The surface this binder covers is mostly helical, with a patch of leucine, isoleucine and valine side chains bordered by polar residues and acidic loops. It belongs to a DUF1841 family protein from Betaproteobacteria, and the sequence shown may be just one domain.

Target: MKEYNPESAPEPESWLELDEQERLLLVERYHRLERIKLPNLTMHALFHTIVENQIASNLEPVVGAVERLMKEGLSRHDAVHAVGSVVAEHLFELLKNKPDDDAATTQARYNAAVERLNATSWRGGQR

Starting binder, a nanobody: DVQLVESGGGLVQPGGSLRLSCAASESNFSAYQWAWYRQGPGEQRELVAVILSERHSNYADSVKGRFTISRDNAKNMVYLLMSNLRPEDTAVYYCNRLFRDPWGQGTQVTVSS

Folding the sequences together gives this model.
Amino acid sequence: MKEYNPESAPEPESWLELDEQERLLLVERYHRLERIKLPNLTMHALFHTIVENQIASNLEPVVGAVERLMKEGLSRHDAVHAVGSVVAEHLFELLKNKPDDDAATTQARYNAAVERLNATSWRGGQR
Amino acid sequence: DVQLVESGGGLVQPGGSLRLSCAASESNFSAYQWAWYRQGPGEQRELVAVILSERHSNYADSVKGRFTISRDNAKNMVYLLMSNLRPEDTAVYYCNRLFRDPWGQGTQVTVSS
């Protein structure tokens, strides 16, 4: 696989066999070639890639959320970005200070936020 | 089936250095983001460092400039190089995939004069 299109899920084994830098470059190339203007292309592509890795690894809350968001009217690309926004938000909150939640598991908090995504509020917040 | 084995902890004086290692039995190790967390006495587990890609790592403010996360995809290893250690760095250190819950036993780091 030497080309990436977010509207077509990459074949999981082929995707996971790529070096992580190769995956990132494929995603960046797509956004550049489609002339998608972004404030920070590299960070955008990074969180996009993380979501594709989760899908290829069959992380069920993420797979389910992407499918649900598409049924609700988002393109696959936008559904991946919606989940990517959750990844970014949770990562940066964890890095700022000690976590707010006590014994809550990291995965449970992430899964719950992914499950709360919906197409209407995503479109309303998208710029 | 994933096992996480942290090692390299110990007793060190302030200003000292340690290198922590994490062996992960993960079939798609290179596909994931790997992180180090720590839990100090009476505290919640906190994210310390994450390696997002070969060229992108992020750190908690408390350790920036002192800690370096790295990984070796050929060996399924994650590392944390800790320099200029302080007493407040005393904790059990854990490695894991980003956002994953099952934890290893961790490795104790104690910084004391």

Every structure and binding outcome here is a computational prediction, not a measurement. Residues are numbered sequentially along each chain, without an antibody numbering scheme. Each trial edits the template, meaning the best design so far, and is compared with it.

In the first trial, L52P/F99V is predicted to strongly disfavour interaction with the target. No reliable pose emerges. In the template, CDR2's Leu52 rests on the target's Leu46 and Leu91, while CDR3's Phe99 nestles among its Val87, His90, Leu91, Leu94, Thr106 and Tyr110. Proline constrains the backbone and valine fills less space than phenylalanine, so either edit could undo this hydrophobic packing.

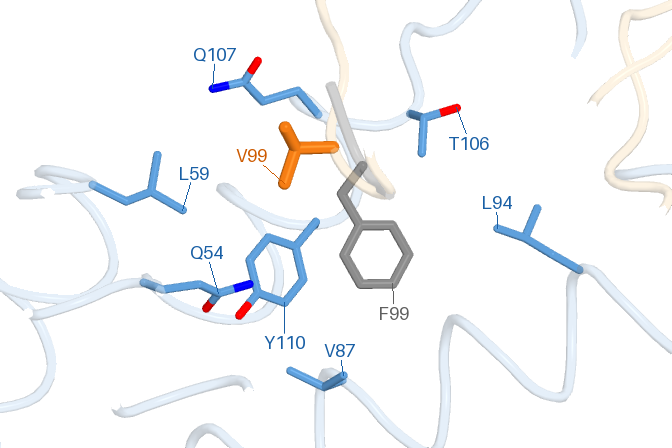
F99V laid onto the template's pose, with the old side chain gray, the new one orange and target residues, including Val87, Leu94 and Tyr110, blue. Throughout, dashed lines are the polar contacts of just the one model drawn; the description keeps to bonds found in a majority of the models.

The R55K/D101E variant is probably a weaker binder than the template. CDR2 position 55 only grazes the target's Gln21 with either side chain. In CDR3, the longer Glu101 keeps aspartate's contact with the target's Gln107 and adds a hydrogen bond to its Thr105. Meanwhile, the binder's Asn28 and Gln44 leave the target's Leu16 and Asp102, which may outweigh the gains.

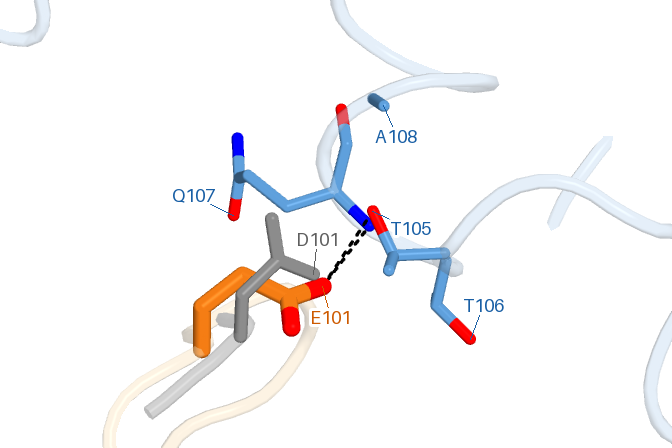
D101E beside the target's Thr105, Thr106 and Gln107.

For L52F/L98W, the prediction is a large loss of affinity. The complex cannot be placed with confidence. Both binder leucines, in CDR2 and CDR3, had touched the target's Leu91, and larger aromatic rings may crowd that shared spot.

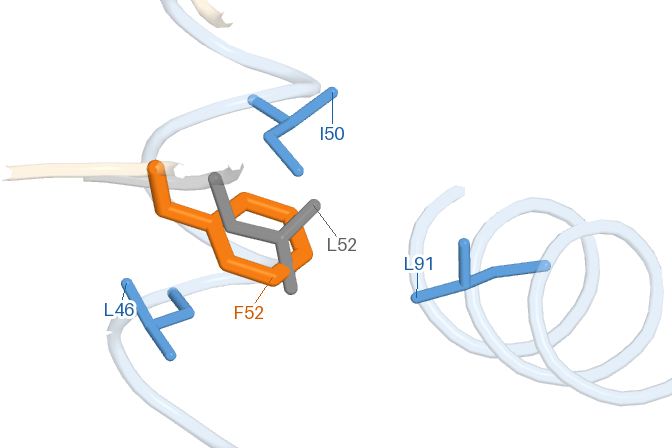
L52F with the target's Leu46, Ile50 and Leu91.

Per the model, Q33W severely impairs recognition of the target. The binder's Gln33, in CDR1, lies against the target's Ile50, and tryptophan there yields no dependable pose. A hydrophobic neighbour might seem to welcome it, but the rigid double ring probably needs more room than the site offers.

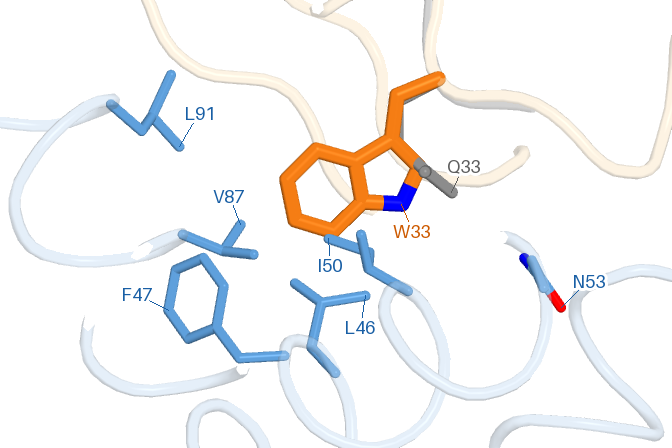
Q33W laid onto the template's pose, near the target's Leu46, Ile50 and Asn53.

The E54R/N58L variant shows improved binding in the prediction. Both edits are in CDR2. Glu54 made a backbone hydrogen bond to the target's Glu20, placing it beside a like charge. Arg54 keeps that bond, forms salt bridges with the target's Asp19 and Glu20, and leans on its Gln21. Where Asn58 touched only the target's Leu95, Leu58 also reaches its Leu91 and Phe92. Elsewhere, the binder's Ser30 gains a backbone hydrogen bond to the target's Arg23, while Tyr32 loses its bond to the target's Ser57. Both edits suit their surroundings chemically, though their shares cannot be separated, and both enter the template.

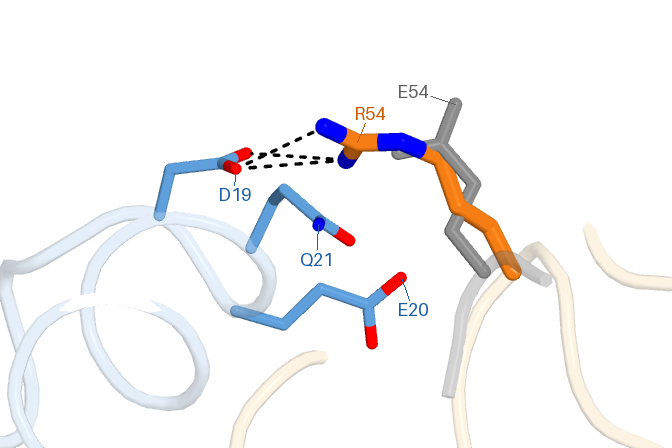
E54R beside the target's Asp19, Glu20 and Gln21.

With Y32N, predicted binding strength is higher than the template's. In CDR1, Tyr32 had been only brushing the target's Ser57, and Asn32 makes no lasting contact at all. The binder's Arg100 gains a hydrogen bond to the target's Gln107, so the benefit may be indirect, perhaps through how the loops settle. Asn32 is carried forward.

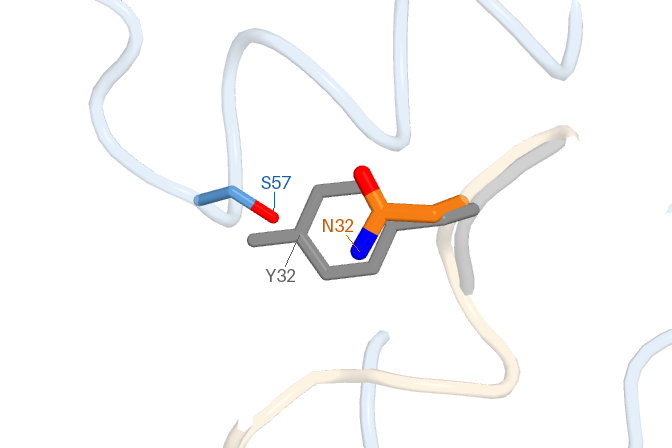
Y32N near the target's Ser57.

Under H56Y, interaction with the target is expected to stay about the same. This CDR2 position lies against the target's Thr42 and Leu46 as either histidine or tyrosine, so one ring seems able to replace the other. The binder's Val50 loses touch with the target's Leu91, and the template keeps His56.

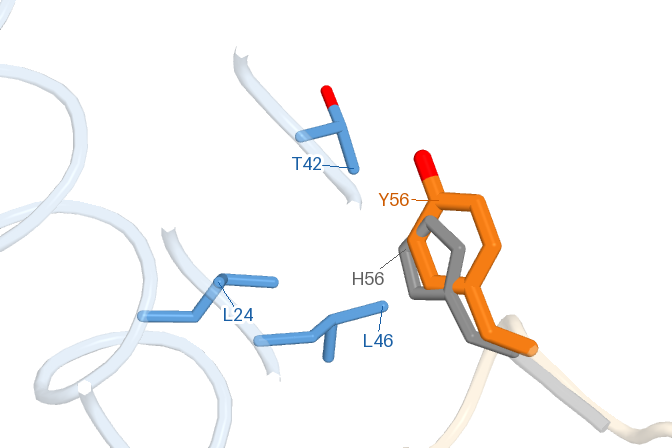
H56Y with the target's Leu24, Thr42 and Leu46.

Against the template, Q33E/H56Y is probably an equally good binder. Glutamate is nearly the same shape as glutamine and sits on the target's Ile50 just as it did, while Tyr56 again meets the target's Thr42 and Leu46. The binder's Arg100 loses its bond to Gln107 at little apparent cost. Neither edit is kept.

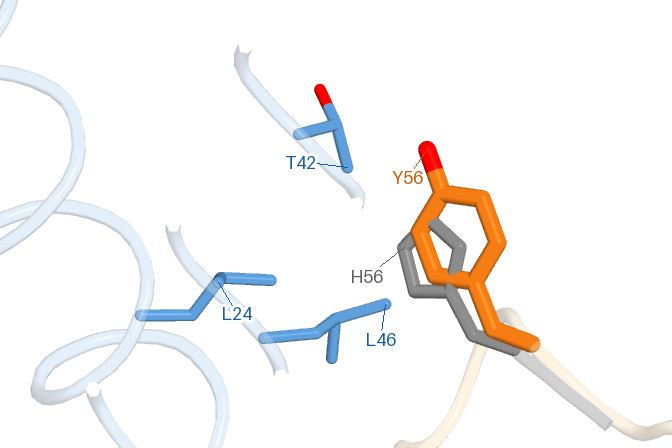
H56Y in the Q33E/H56Y variant, beside the target's Leu24, Thr42 and Leu46.

For L52I/R54S, the forecast is essentially no change in affinity. Ile52 holds on to the target's Leu46 and trades its Leu91 for Ile50, staying on hydrophobic ground. Ser54 gives up the salt bridge to the target's Asp19, but retains the backbone bond to Glu20 and adds a side-chain hydrogen bond to it. Positive charge at position 54 therefore looks dispensable, at least in this pairing.

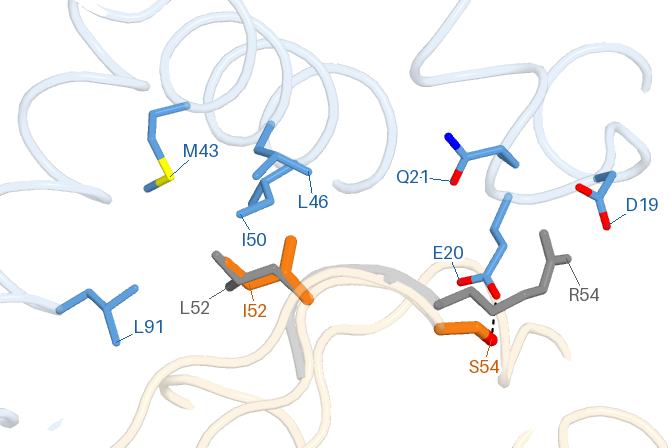
L52I/R54S with the target's Asp19, Glu20, Leu46, Ile50 and Leu91.

According to the model, Q33H/R54Y greatly impairs recognition. No trustworthy pose remains. Rings replace flexible side chains at two places: position 33 against the target's Ile50, and position 54 at its Asp19 and Glu20. The first echoes Q33W, but either could be responsible.

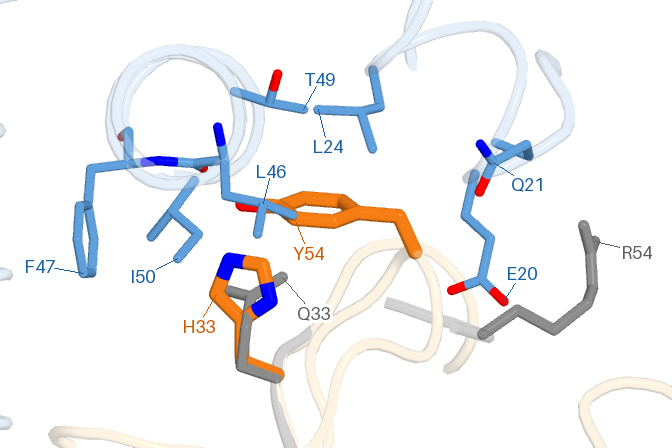
Q33H/R54Y laid onto the template's pose, near the target's Glu20, Gln21 and Ile50.

The A31L/R100G variant shows reduced binding in the calculation. In CDR1, Leu31 keeps alanine's backbone bond to the target's Asn53 but packs against its Leu16 instead. In CDR3, Gly100 has no side chain to bond to the target's Gln107, and may also loosen the loop. Backbone bonds from the binder's Ser30 to Arg23 and from its Asp101 to Gln107 disappear too, and a new contact between Phe99 and Gln107 apparently does not compensate.

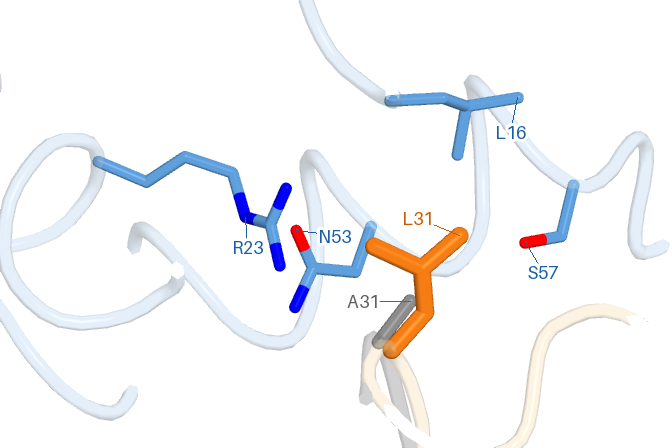
A31L among the target's Leu16, Arg23, Asn53 and Ser57.

Modelled binding strength for A31Q/R54D is far below the template's. The prediction does not settle on a pose. Asp54 would bring negative charge to the target's Asp19 and Glu20, although the starting design did dock with glutamate there. Gln31 may also be too large where alanine sat close against the target's Asn53.

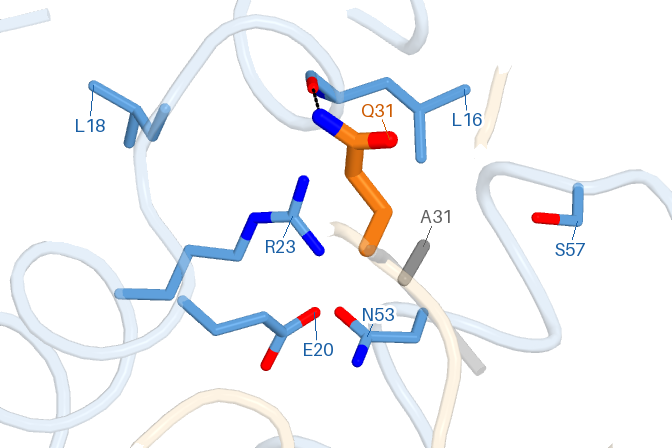
A31Q near the target's Leu16, Arg23, Asn53 and Ser57.

Under R54H, interaction is predicted to be strongly disfavoured. His54 loses the salt bridge to the target's Asp19, yet still hydrogen-bonds to Glu20 and packs against it. Farther away, the binder's framework residues Tyr37, Gln44 and Arg45 lose contacts with the target's loop at Asp102 and Ala103. Since Ser54 was tolerated without the bridge, lost charge is an incomplete explanation. The ring may shift how the whole binder sits.

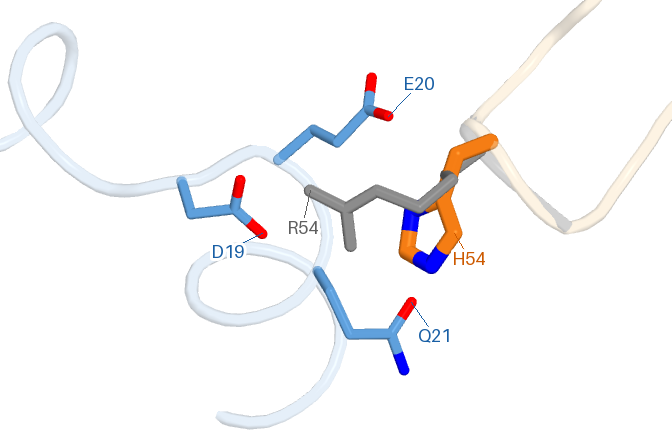
R54H beside the target's Asp19, Glu20 and Gln21.

The R54M/D101E variant probably binds about as well as the template. Flexible, uncharged Met54 drops the salt bridge to the target's Asp19 but preserves the backbone bond to Glu20. Glu101 engages the target's Gln107 as aspartate did, and the binder's Trp103 gains a hydrogen bond to the backbone of the target's Ala104. This hints that the earlier R55K/D101E setback came from the lysine or from the different template.

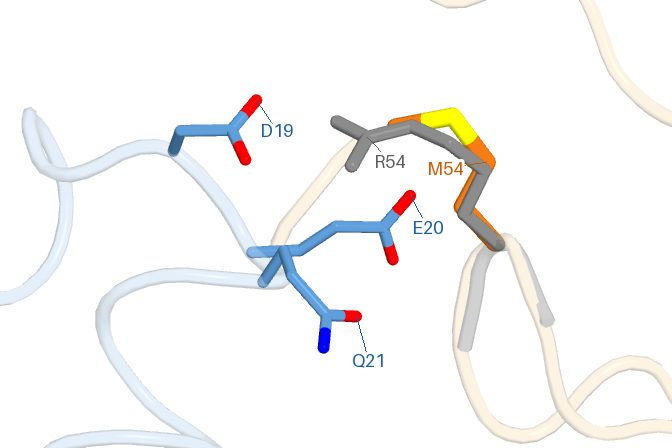
R54M beside the target's Asp19, Glu20 and Gln21.

For Q33E alone, the predicted affinity is about unchanged. Glu33 rests on the target's Ile50 as glutamine does, so the added charge seems acceptable. The binder's Arg100 again lets go of the target's Gln107, and the template stays as it is.

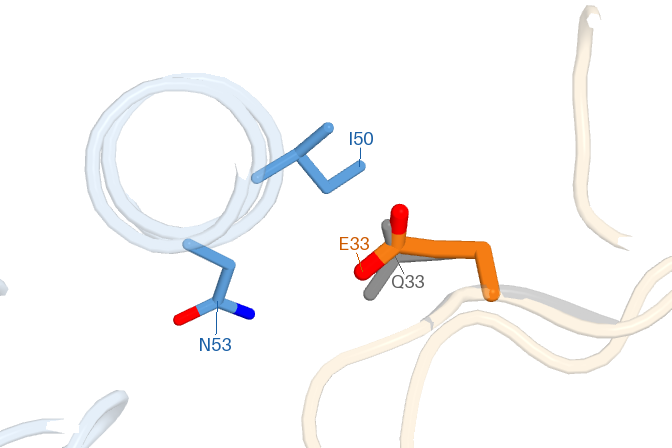
Q33E with the target's Ile50 and Asn53.

In the model, A31T/S53K badly impairs recognition. No convincing pose is found. The binder's Ala31 sat against the target's Asn53, and its Ser53, in CDR2, only skimmed the target's Glu20 and Leu46. Lysine might look suited to a nearby glutamate, but both edits add bulk where space may be short.

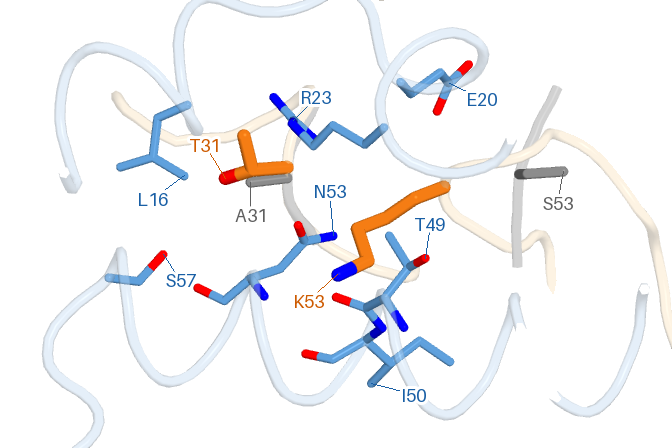
A31T/S53K laid onto the template's pose, near the target's Glu20, Arg23, Ile50 and Asn53.

The S30G/D101N variant shows much the same computed binding as the template. Gly30, in CDR1, retains the backbone bond to the target's Arg23, and Asn101 retains both the backbone bond and the packing at its Gln107. Main-chain bonds can survive a change of side chain, which likely explains the tolerance. The binder's Arg100 loses its bond to Gln107.

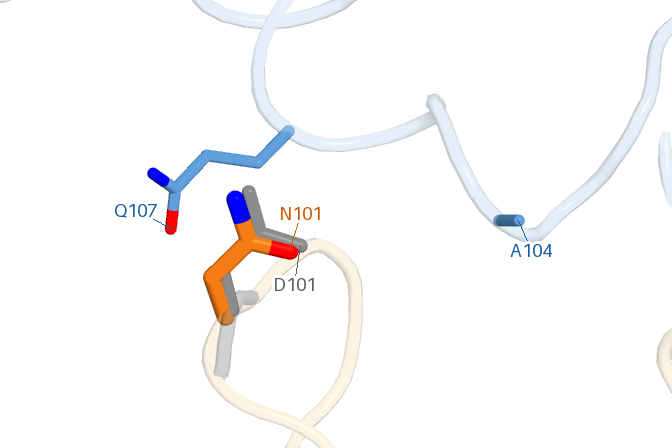
D101N with the target's Ala104 and Gln107.

For L52M/H56S, predicted binding strength falls far below the template's. Met52 keeps leucine's partners and also reaches the target's Phe47 and Ile50, while the small Ser56 stays on the target's Leu46 but leaves Thr42. As with R54H, the binder's Tyr37, Gln44 and Arg45 lose contacts with the target's Asp102 and Ala103. Broader local packing may count for little if the framework pulls away.

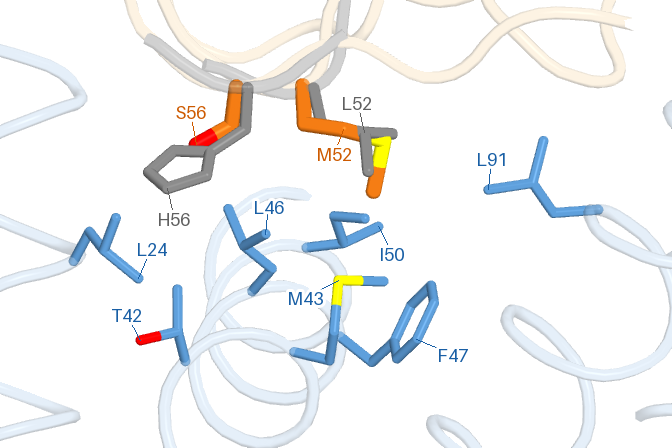
L52M/H56S among the target's Thr42, Leu46, Phe47, Ile50 and Leu91.

Under N28I/Q33E, interaction with the target is predicted to be favoured. In CDR1, Asn28 had only glanced off the target's Leu16 and Ser57, and Ile28 has no stable contact. Glu33 stays on the target's Ile50 and now hydrogen-bonds to its Asn53. The binder's Ser30 and Ser53 gain hydrogen bonds to the target's Arg23 and Gln21, and its Arg71 packs on Glu20, while the bonds from its Ala31 to Asn53 and Arg100 to Gln107 go. Because Q33E alone was neutral, Ile28 appears to matter, alone or with Glu33, perhaps by reshaping CDR1. Both edits are kept.

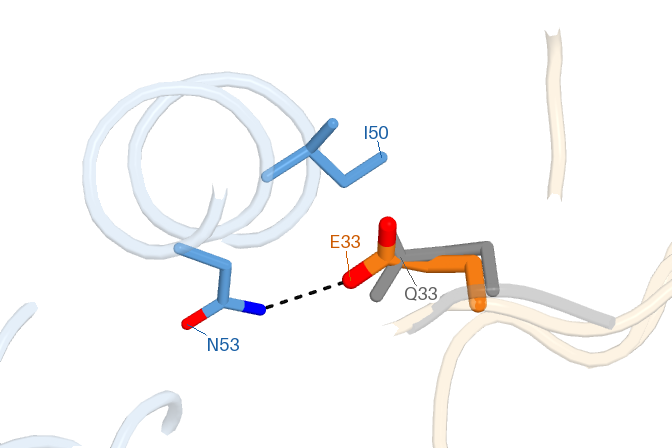
Q33E in the N28I/Q33E variant, beside the target's Ile50 and Asn53.

That variant is the best design overall. It carries N28I/Y32N/Q33E/E54R/N58L, has a confidently modelled interface, and is predicted to bind far better than the starting nanobody.

Final design: DVQLVESGGGLVQPGGSLRLSCAASESIFSANEWAWYRQGPGEQRELVAVILSRRHSLYADSVKGRFTISRDNAKNMVYLLMSNLRPEDTAVYYCNRLFRDPWGQGTQVTVSS

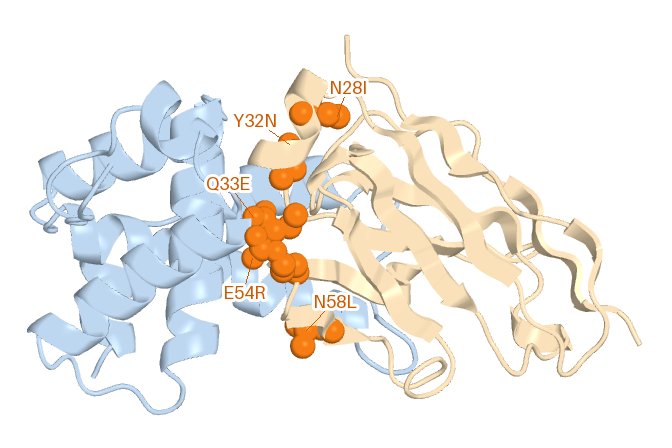
The final complex, with the target pale blue, the binder pale orange and side chains that differ from the start as orange spheres.

On this target, the predictions favour well-fitted hydrophobic coverage of Leu46, Ile50, Leu91, Phe92, Leu94 and Leu95. The binder supplies it with Leu47, Val50, leucine or perhaps isoleucine at 52, Leu58 and Phe99, flanked by histidine or tyrosine at 56. Position 33 suits glutamine or glutamate, which can lie on the target's Ile50 while remaining polar.

Around that patch, the models favour a backbone bond from binder position 54 to the target's Glu20. Arginine there complements the acidic surface, though serine and methionine held level in paired edits. Binder positions 30 and 101 anchor to the target's Arg23 and Gln107 through their backbones and accept some variation. Isoleucine at 28 and asparagine at 32 are favoured without steady contacts of their own.

The clearest things to avoid are tryptophan at 33, histidine at 54, and changes that detach the binder's Tyr37, Gln44 and Arg45 from the target's Asp102 and Ala103. Extra bulk at binder positions 31, 52, 53 and 98, proline at 52, and smaller residues at 56, 99 and 100 are also suspect, though those edits were only tried in pairs.